Remodelling a minibinder on a rhodanese domain-containing protein

The surface covered by this binder was a largely hydrophobic, mostly helical face of a rhodanese domain-containing protein from Eubacteriales, edged by loops and a few charged side chains. The starting minibinder had 90 residues in three helices. All structures and outcomes below came from prediction rather than measurement, and real binding may differ.

Target sequence: MKLLLKKYLIKYEDIKDEITVDVRTKEQYSENNVFKYNIPIMTKEEHDFLHRHLFWAEVIVIYGMIKNIKEITKDLIRVSHNKTKALIIGCSKGRLRSPTMWAYAKLIGINAKVLENGILGIKKY

Starting binder sequence: QEDEEEFIEFLMNNIDEFLEFIKYLISLLKKEIWKRIKKNGDDDDKQILIQILKFVSDIYFALLKAKKKKDKKSIKRFLEKLQEVLKELF

Modelled complex:
């Protein structure tokens, strides 16, 4: 079985009862908050650092997770109702932050999928 | 292009945090693999998880080696290996 996300991608229109989690920065979430919860994988400062070092972007996402891991873990368990509810995890474009958070959620025993094309890919009009 | 020296210094200043996280991931992977061994010996996902554990373990020891040397070439070599592994996982 491939470890890649393809089987775990979901389109926005196919979301039903799953709990929606936005893993973008607090600042990005405050500008447009389509999803119910915000669990940032990284702070604004860490995200700005990522944009200065795009070649190493995935390493910097992992760094953000490391620095925020206690809060991330606590929040994932809380919003999933102690790991009993499935999550839909989304970031801006669905390329780096949400797949990373998805992998972690799966490793700690939470059923999760990733929003295909990210939150910025959602058509509202 | 990004400033390679700034990024290498960033990793050198955070090596212990990365090592601790990789150790934690190894622990989670071992628990998940063990859970699948107990329930079913014919699980295809078990074999994939074992391959991931091997990759993550190789990354752990590569980072330990880079930490001991503490030179920029060793850190750069580690980062290149890490990028290759991450592309295979994602």
């Amino acid at each position: 079985m491939k470890l890649l996300l393809k089987k775990y991608l979901i389109k926005y229109e196919d979301i039903k009862d799953e709990i929606t989690v936005d893993v973008r920065t607090k600042e990005q979430y405050s500008e447009n908050n389509v999803f119910k919860y915000n669990i940032p994988i990284m702070t604004k400062e860490e995200h700005d650092f990522l944009h200065r070092h795009l070649f190493w972007a995935e390493v910097i996402v992992i760094y953000g997770m490391i620095k925020n891991i206690k809060e991330i873990t606590k929040d994932l368990i809380r919003v999933s109702h102690n790991k009993t509810k499935a999550l839909i995890i989304g970031c801006s474009k669905g390329r780096l932050r949400s797949p990373t958070m998805w992998a972690y959620a799966k490793l700690i025993g939470i059923n999760a999928k990733v929003l295909e094309n990210g939150i910025l890919g959602i058509k509202k009009y | 292009q990004e400033d390679e020296e700034e990024f290498i210094e960033f990793l050198m200043n955070n090596i212990d945090e990365f090592l601790e996280f990789i150790k934690y991931l190894i622990s989670l992977l071992k628990k998940e693999i063990w859970k699948r061994i107990k329930k079913n010996g014919d699980d295809d996902d078990k074999q994939i998880l074992i391959q991931i554990l091997k990759f993550v373990s190789d990354i752990y020891f590569a980072l330990l080696k880079a930490k001991k040397k503490k030179d920029k070439k060793s850190i750069k070599r580690f980062l290149e290996k890490l990028q290759e592994v991450l592309k295979e996982l994602f």

Each variant was built on, and compared with, the best design so far, called the incumbent. Replacements were always in the binder, and the residues named as their contact partners belong to the target.

1. The first variant combined p.Phe7Asn and p.Phe90Met. In helix 1, Phe7 had nestled among target Phe49, His53, Trp56, Val59 and Ile60, while the terminal Phe90 lay against Pro99, Thr100 and Ala103. The pair was predicted to be severely damaging, and no reliable binding arrangement emerged. A small polar amide probably suited the greasy site around position 7 poorly, though the two effects could not be separated.

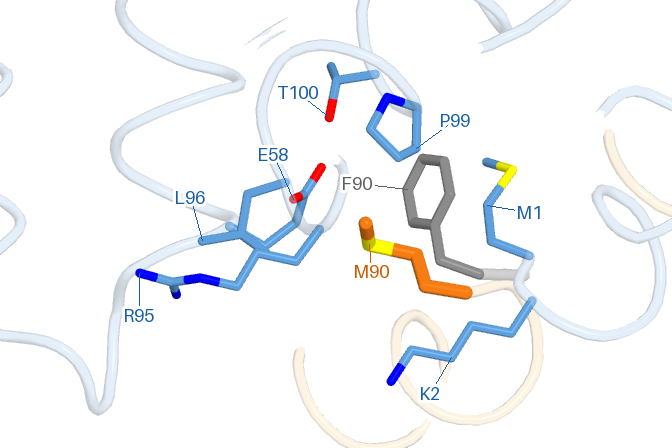
The p.Phe90Met site with target Leu96, Pro99 and Thr100, showing the old side chain in gray, the new one in orange and target residues in blue. Dashes in these pictures mark polar contacts in a single prediction; the discussion ignores those that don't recur across predictions.

2. Next came p.Phe10Leu and p.Phe90Leu, replacing rings that had contacted target Phe49 and Tyr63, and Pro99, Thr100 and Ala103, respectively. This was predicted to be tolerated, without displacing the incumbent. Leu10 kept both partners and Leu90 lost only Ala103, suggesting that a sizeable aliphatic side chain could stand in for either ring.

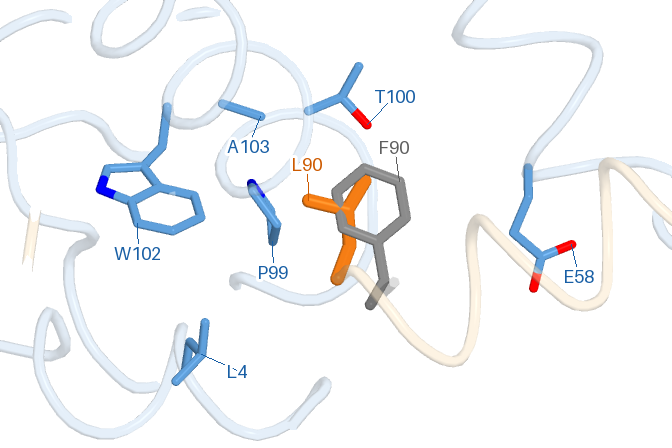
The p.Phe90Leu site with target Pro99, Thr100 and Ala103.

3. Two helix 1 residues were changed by p.Phe18Val and p.Leu28Val. Phe18 had rested on target Val59, Tyr63 and Ile66, and Leu28 on Leu107 and Ile108. The variant underperformed badly in silico and could not be placed on the target with confidence. Valine, shorter and less comfortable in a helix, may have left gaps at either site.

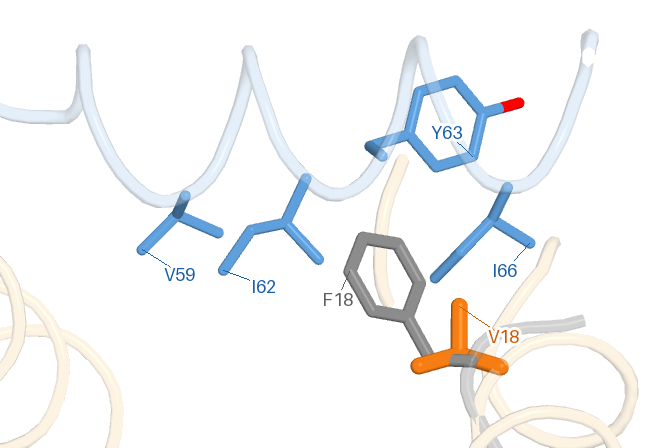
The p.Phe18Val site with target Val59, Ile62, Tyr63 and Ile66.

4. With p.Phe10Tyr and p.Glu80Tyr, tyrosines replaced the ring touching target Phe49 and Tyr63 and a helix 3 glutamate that grazed Trp56. The combination was predicted to be harmful. Tyr80 reached Phe55 and Trp56, but Tyr10 lost Tyr63, and binder Glu17 lost its salt bridge to target Lys67. The added hydroxyl at position 10 may have disturbed the seating of helix 1.

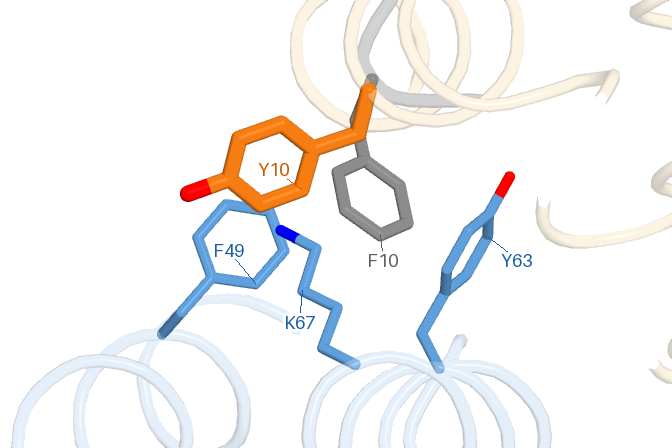
The p.Phe10Tyr site with target Phe49, Tyr63 and Lys67.

5. This variant carried p.Ser57Gln and p.Leu86Phe. Ser57, in helix 2, had no lasting target contact, whereas Leu86, in helix 3, leaned on Glu58 and Ile62. It outperformed the starting design in silico and became the incumbent. Gln57 still made no steady contact, while Phe86 met Glu58 and Leu96, and binder Asp45 and Gln83 gained hydrogen bonds to target Tyr8 and Glu58. The larger ring plausibly filled space toward Leu96, although its contribution was not isolated.

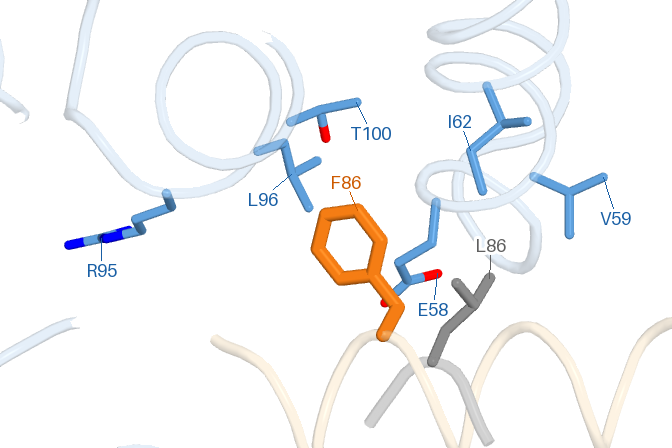
The p.Leu86Phe site with target Glu58, Ile62 and Leu96.

6. Three replacements came together: p.Phe21Val, p.Leu82Ile and p.Leu89Met. Phe21 had spanned target Ile62, Met65, Ile66 and Ile69; Leu82 had touched Val59 and Ile62, and Leu89 had touched Leu4. The set was predicted to be damaging. Val21 retained only Ile66, Ile82 only Val59, and Met89 merely skimmed Met1 and Ala103. Thinner hydrophobic packing at all three sites was the likely cost.

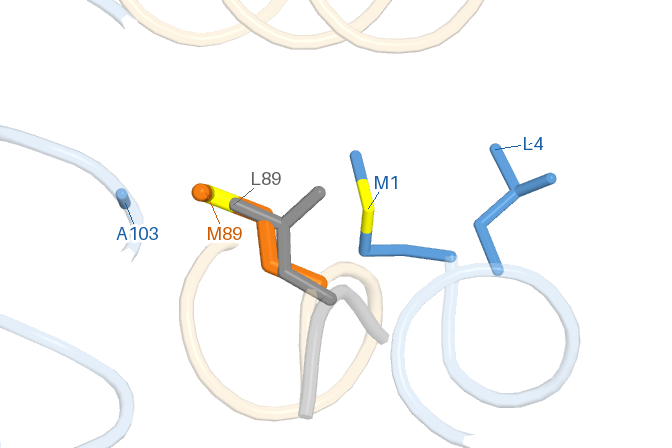
The p.Leu89Met site with target Met1, Leu4 and Ala103.

7. The replacements p.Phe7Val and p.Ile48Leu altered the ring bordered by target Phe49, His53, Trp56, Val59 and Ile60, and a helix 2 contact with Leu4. The result underperformed the incumbent in silico. Leu48 preserved its contact, but Val7 held only His53 and Trp56. Together with variant 1, this suggested that position 7 needed bulk as well as hydrophobicity.

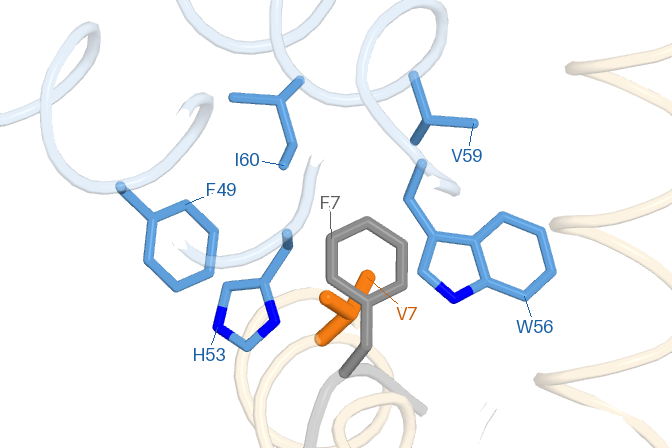
The p.Phe7Val site with target Phe49, His53, Trp56, Val59 and Ile60.

8. Two glutamates were exchanged in p.Glu32Arg and p.Glu80Tyr. Glu32 had only brushed target Lys106, Leu107 and Gly109, and Glu80 had brushed Trp56. The pair was predicted to be advantageous and was carried forward. Arg32 settled against Leu107 and Tyr80 against Phe55 and Trp56, although binder Asp45 lost a salt bridge to target Lys106. Arginine's long stem and tyrosine's ring probably covered these nonpolar edges better. Tyr80's presence here also pointed to Tyr10 as the liability in variant 4.

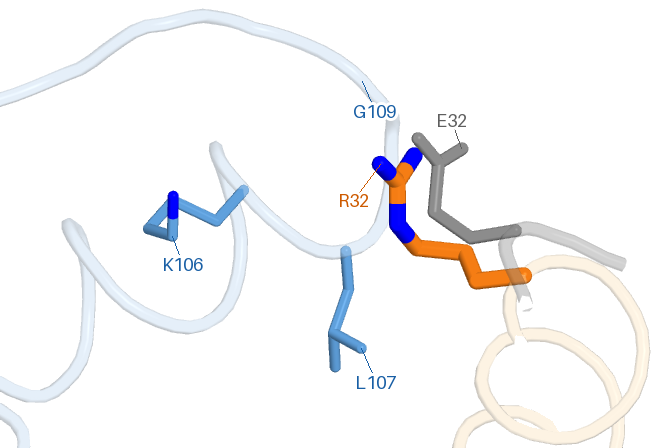
The p.Glu32Arg site with target Lys106, Leu107 and Gly109.

9. Here the replacements were p.Glu6Asp, p.Leu25Gln and p.Leu79Met. Glu6 had hydrogen-bonded to target His53, Leu25 had been just within reach of Leu107, and Leu79 had lain on Trp56 and Val59. Prediction marked the trio as very harmful. Met79 kept both partners and Gln25 contacted Leu107, but Asp6 let go of His53, and binder Phe7 and Phe10 lost aromatic partners. The shorter acid, or a polar amide beside a hydrophobic patch, may have shifted helix 1.

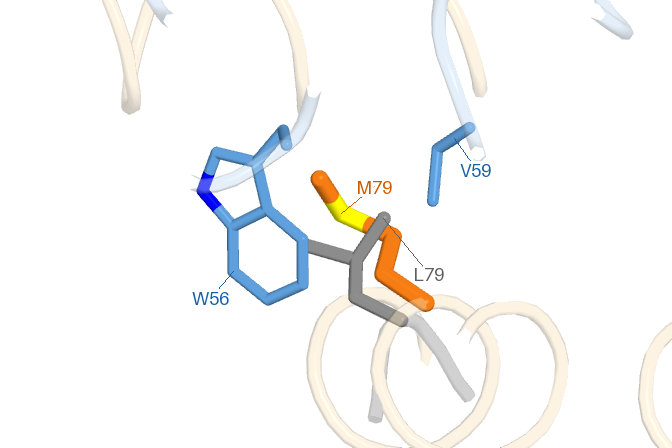
The p.Leu79Met site with target Trp56 and Val59.

10. In p.Asn14His and p.Leu49Ile, one old residue had touched target Tyr63 and the other had no consistent partner. The variant drew level in silico, so the incumbent stayed. His14 also touched Tyr63 and Ile49 again lacked a partner, which probably explained the unchanged standing.

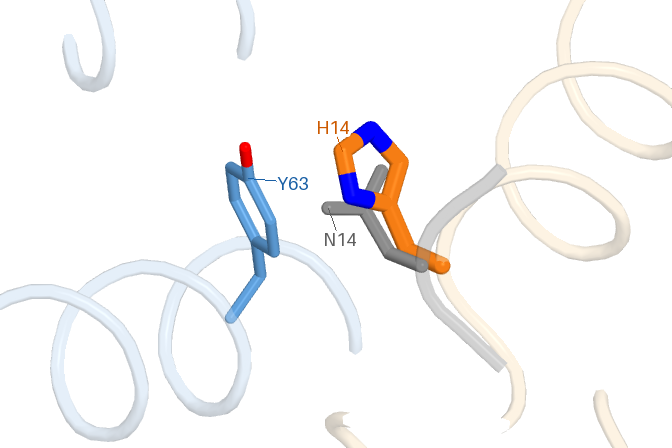
The p.Asn14His site with target Tyr63.

11. Three leucines gave way in p.Leu29Ala, p.Leu79Met and p.Leu82Val. They had contacted, in order, target Leu107, Trp56 with Val59, and Val59 alone. The set was predicted to be helpful, and it became the incumbent. Ala29 nearly left Leu107, but binder Leu25 now engaged target Tyr104 and Leu107. Met79 kept its partners, and Val82 reached Glu58, Val59 and Ile62. Smaller side chains may have let the helices settle closer, though no single replacement could take the credit. Met79 now seemed an unlikely culprit in variant 9.

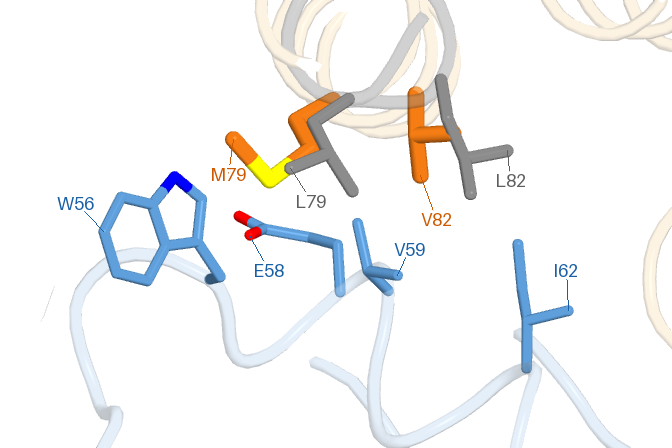
The p.Leu82Val and p.Leu79Met sites with target Trp56, Glu58, Val59 and Ile62.

12. The next pairing was p.Asn14His with p.Ile52Leu. Asn14 by now only grazed target Tyr63, and Ile52, in helix 2, rested on Leu107. The changes were predicted to be harmless but were not kept. His14 contacted Tyr63 and Leu52 added Leu4; these extra contacts were apparently too peripheral to matter.

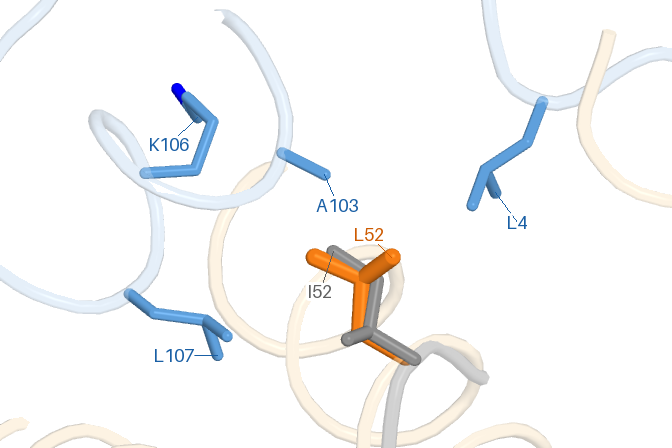
The p.Ile52Leu site with target Leu4 and Leu107.

13. Helix 1 received p.Phe18Met, p.Ala29Leu and p.Arg32Ile. Phe18 had covered target Val59, Ile62, Tyr63 and Ile66, Ala29 had skimmed Leu107, and Arg32 had touched Leu107 and Gly109. In silico, this variant underperformed by a wide margin. Met18 kept only Ile66, Leu29 and Ile32 both touched Leu107, and binder Tyr24 came away from target Tyr104. As in variant 3, losing the broad ring at position 18 was a likely cause, with the accompanying replacements possibly contributing.

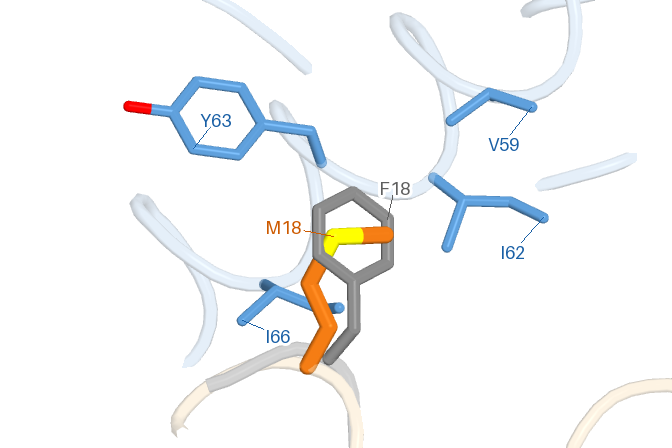
The p.Phe18Met site with target Val59, Ile62, Tyr63 and Ile66.

14. Three phenylalanines were exchanged through p.Phe10Leu, p.Phe21Met and p.Phe90Thr. Their target partners had been Phe49 and Tyr63; Ile62, Met65, Ile66 and Ile69; and Leu5, Pro99, Thr100 and Trp102. The predicted effect was damaging. Leu10 held only Tyr63, Met21 only Ile66 and Ile69, and Thr90 only Pro99. Since Leu10 had been tolerated in variant 2, reduced coverage at positions 21 and 90 was the more likely explanation.

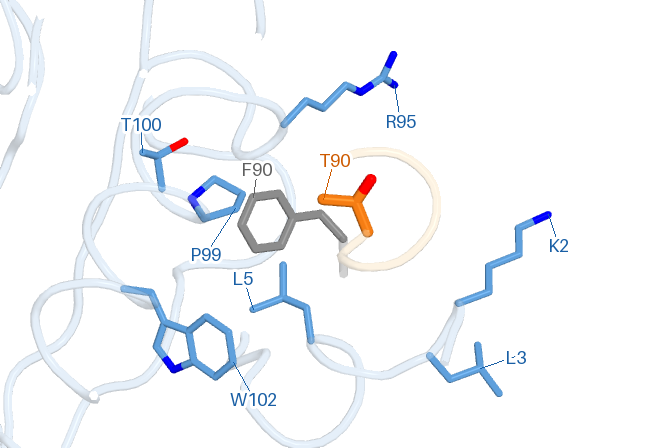
The p.Phe90Thr site with target Leu5, Pro99, Thr100 and Trp102.

15. The replacements p.Tyr24Phe and p.Asp44Asn concerned polar contacts. Tyr24 had packed against and hydrogen-bonded to target Tyr104, and Asp44 had formed a salt bridge with Lys7. Both were predicted to be tolerated, and the incumbent remained. Phe24 kept the packing without the hydrogen bond, while Asn44 hardly reached Lys7. Competition from water may have made both polar interactions worth little.

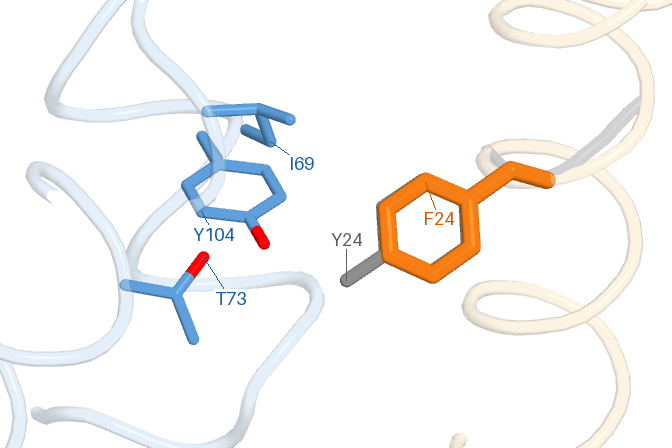
The p.Tyr24Phe site with target Ile69, Thr73 and Tyr104.

16. Near the binder's two ends, p.Gln1Asn and p.Glu88Lys replaced a residue without a stable partner and one that brushed target Leu4. The variant matched the incumbent in silico and was set aside. Asn1 found no steady partner and Lys88 only grazed Met1, so even a charge reversal seemed unimportant this far out.

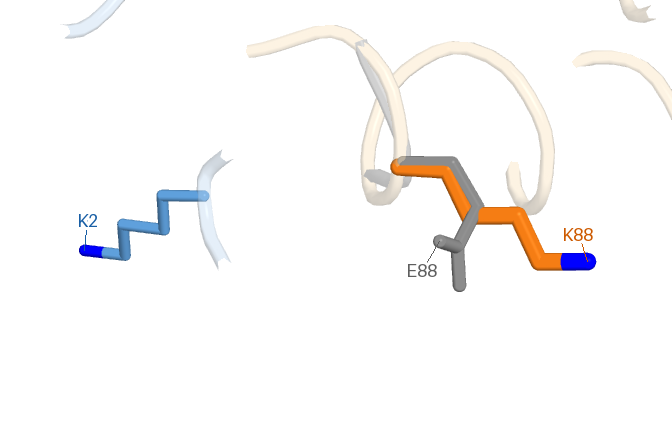
The p.Glu88Lys site with target Lys2.

17. Charged residues were changed by p.Asp45Glu and p.Lys87Glu. In the incumbent, Asp45 had a hydrogen bond to target Tyr8 and a salt bridge to Lys106, while Lys87 had no regular contact. The pair was predicted to be harmless, and was not adopted. Glu45 preserved both interactions and Glu87 remained unengaged, suggesting that either acid could serve at position 45.

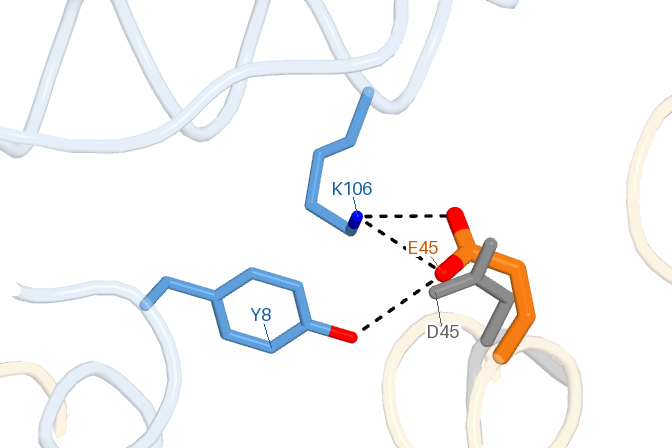
The p.Asp45Glu site with target Tyr8 and Lys106.

18. This variant joined p.Leu11His, p.Leu25Phe and p.Gln51Leu. Leu11 had lacked a steady partner, Leu25 had lain on target Tyr104 and Leu107, and Gln51 on Leu4. It neither outperformed nor underperformed in silico, leaving the incumbent in place. His11 hydrogen-bonded to Tyr63, Phe25 added Met65, Ile66 and Ile69, and Leu51 moved to Met1 and Leu5. However, binder Phe21 lost Ile62 and Met65, and Phe18 lost Val59, so the new ring may simply have competed with its neighbours for the same surface.

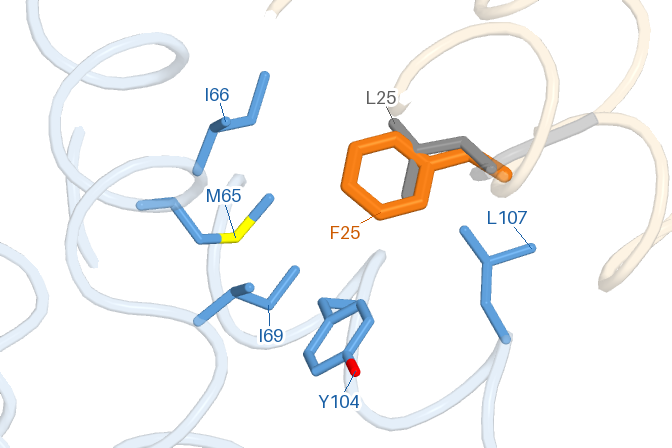
The p.Leu25Phe site with target Met65, Ile66, Ile69, Tyr104 and Leu107.

The best design overall was variant 11, which far outperformed the start in silico and had a confidently predicted interface. It carried p.Leu29Ala, p.Glu32Arg, p.Ser57Gln, p.Leu79Met, p.Glu80Tyr, p.Leu82Val and p.Leu86Phe.

Final binder sequence: QEDEEEFIEFLMNNIDEFLEFIKYLISLAKKRIWKRIKKNGDDDDKQILIQILKFVQDIYFALLKAKKKKDKKSIKRFMYKVQEVFKELF

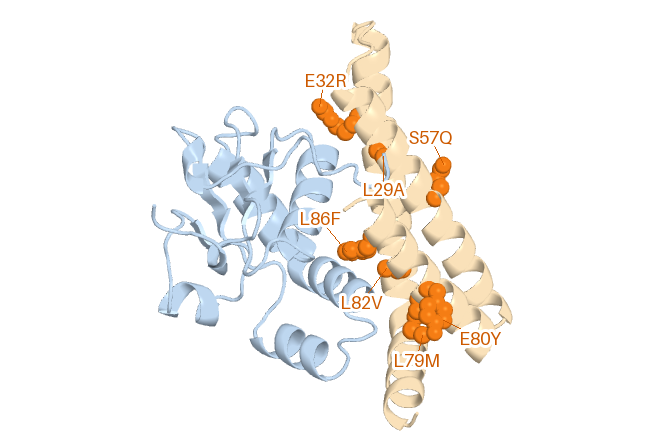
The whole final complex, with the target in pale blue, the binder in pale orange and side chains that differ from the start as orange spheres.

For this target, the predictions favored a row of broad hydrophobic side chains along binder helix 1: Phe7 in the site around target Phe49 and Trp56, and Phe18 and Phe21 along the ridge from Val59 to Ile69. Binder position 10 accepted phenylalanine or leucine, while a ring at 24, leucines at 25 and 28, and Arg32 covered the target's Tyr104 to Gly109 region. On helix 3, they favored Met79 and Tyr80 by target Phe55 and Trp56, a compact Val82, and Phe86 reaching target Leu96, followed by a sizeable hydrophobe at 90. An acid at binder 45 suited target Tyr8 and Lys106, whereas the polar bonds from 24 and 44 appeared dispensable.

Because replacements were always tested in groups, these preferences remained inferences. The predictions argued most consistently against shrinking the binder's rings at 7, 18 and 21, and more tentatively against tyrosine at 10, threonine at 90, and aspartate at 6 combined with glutamine at 25. Extra contacts brought no predicted benefit when they came at the expense of that central packing.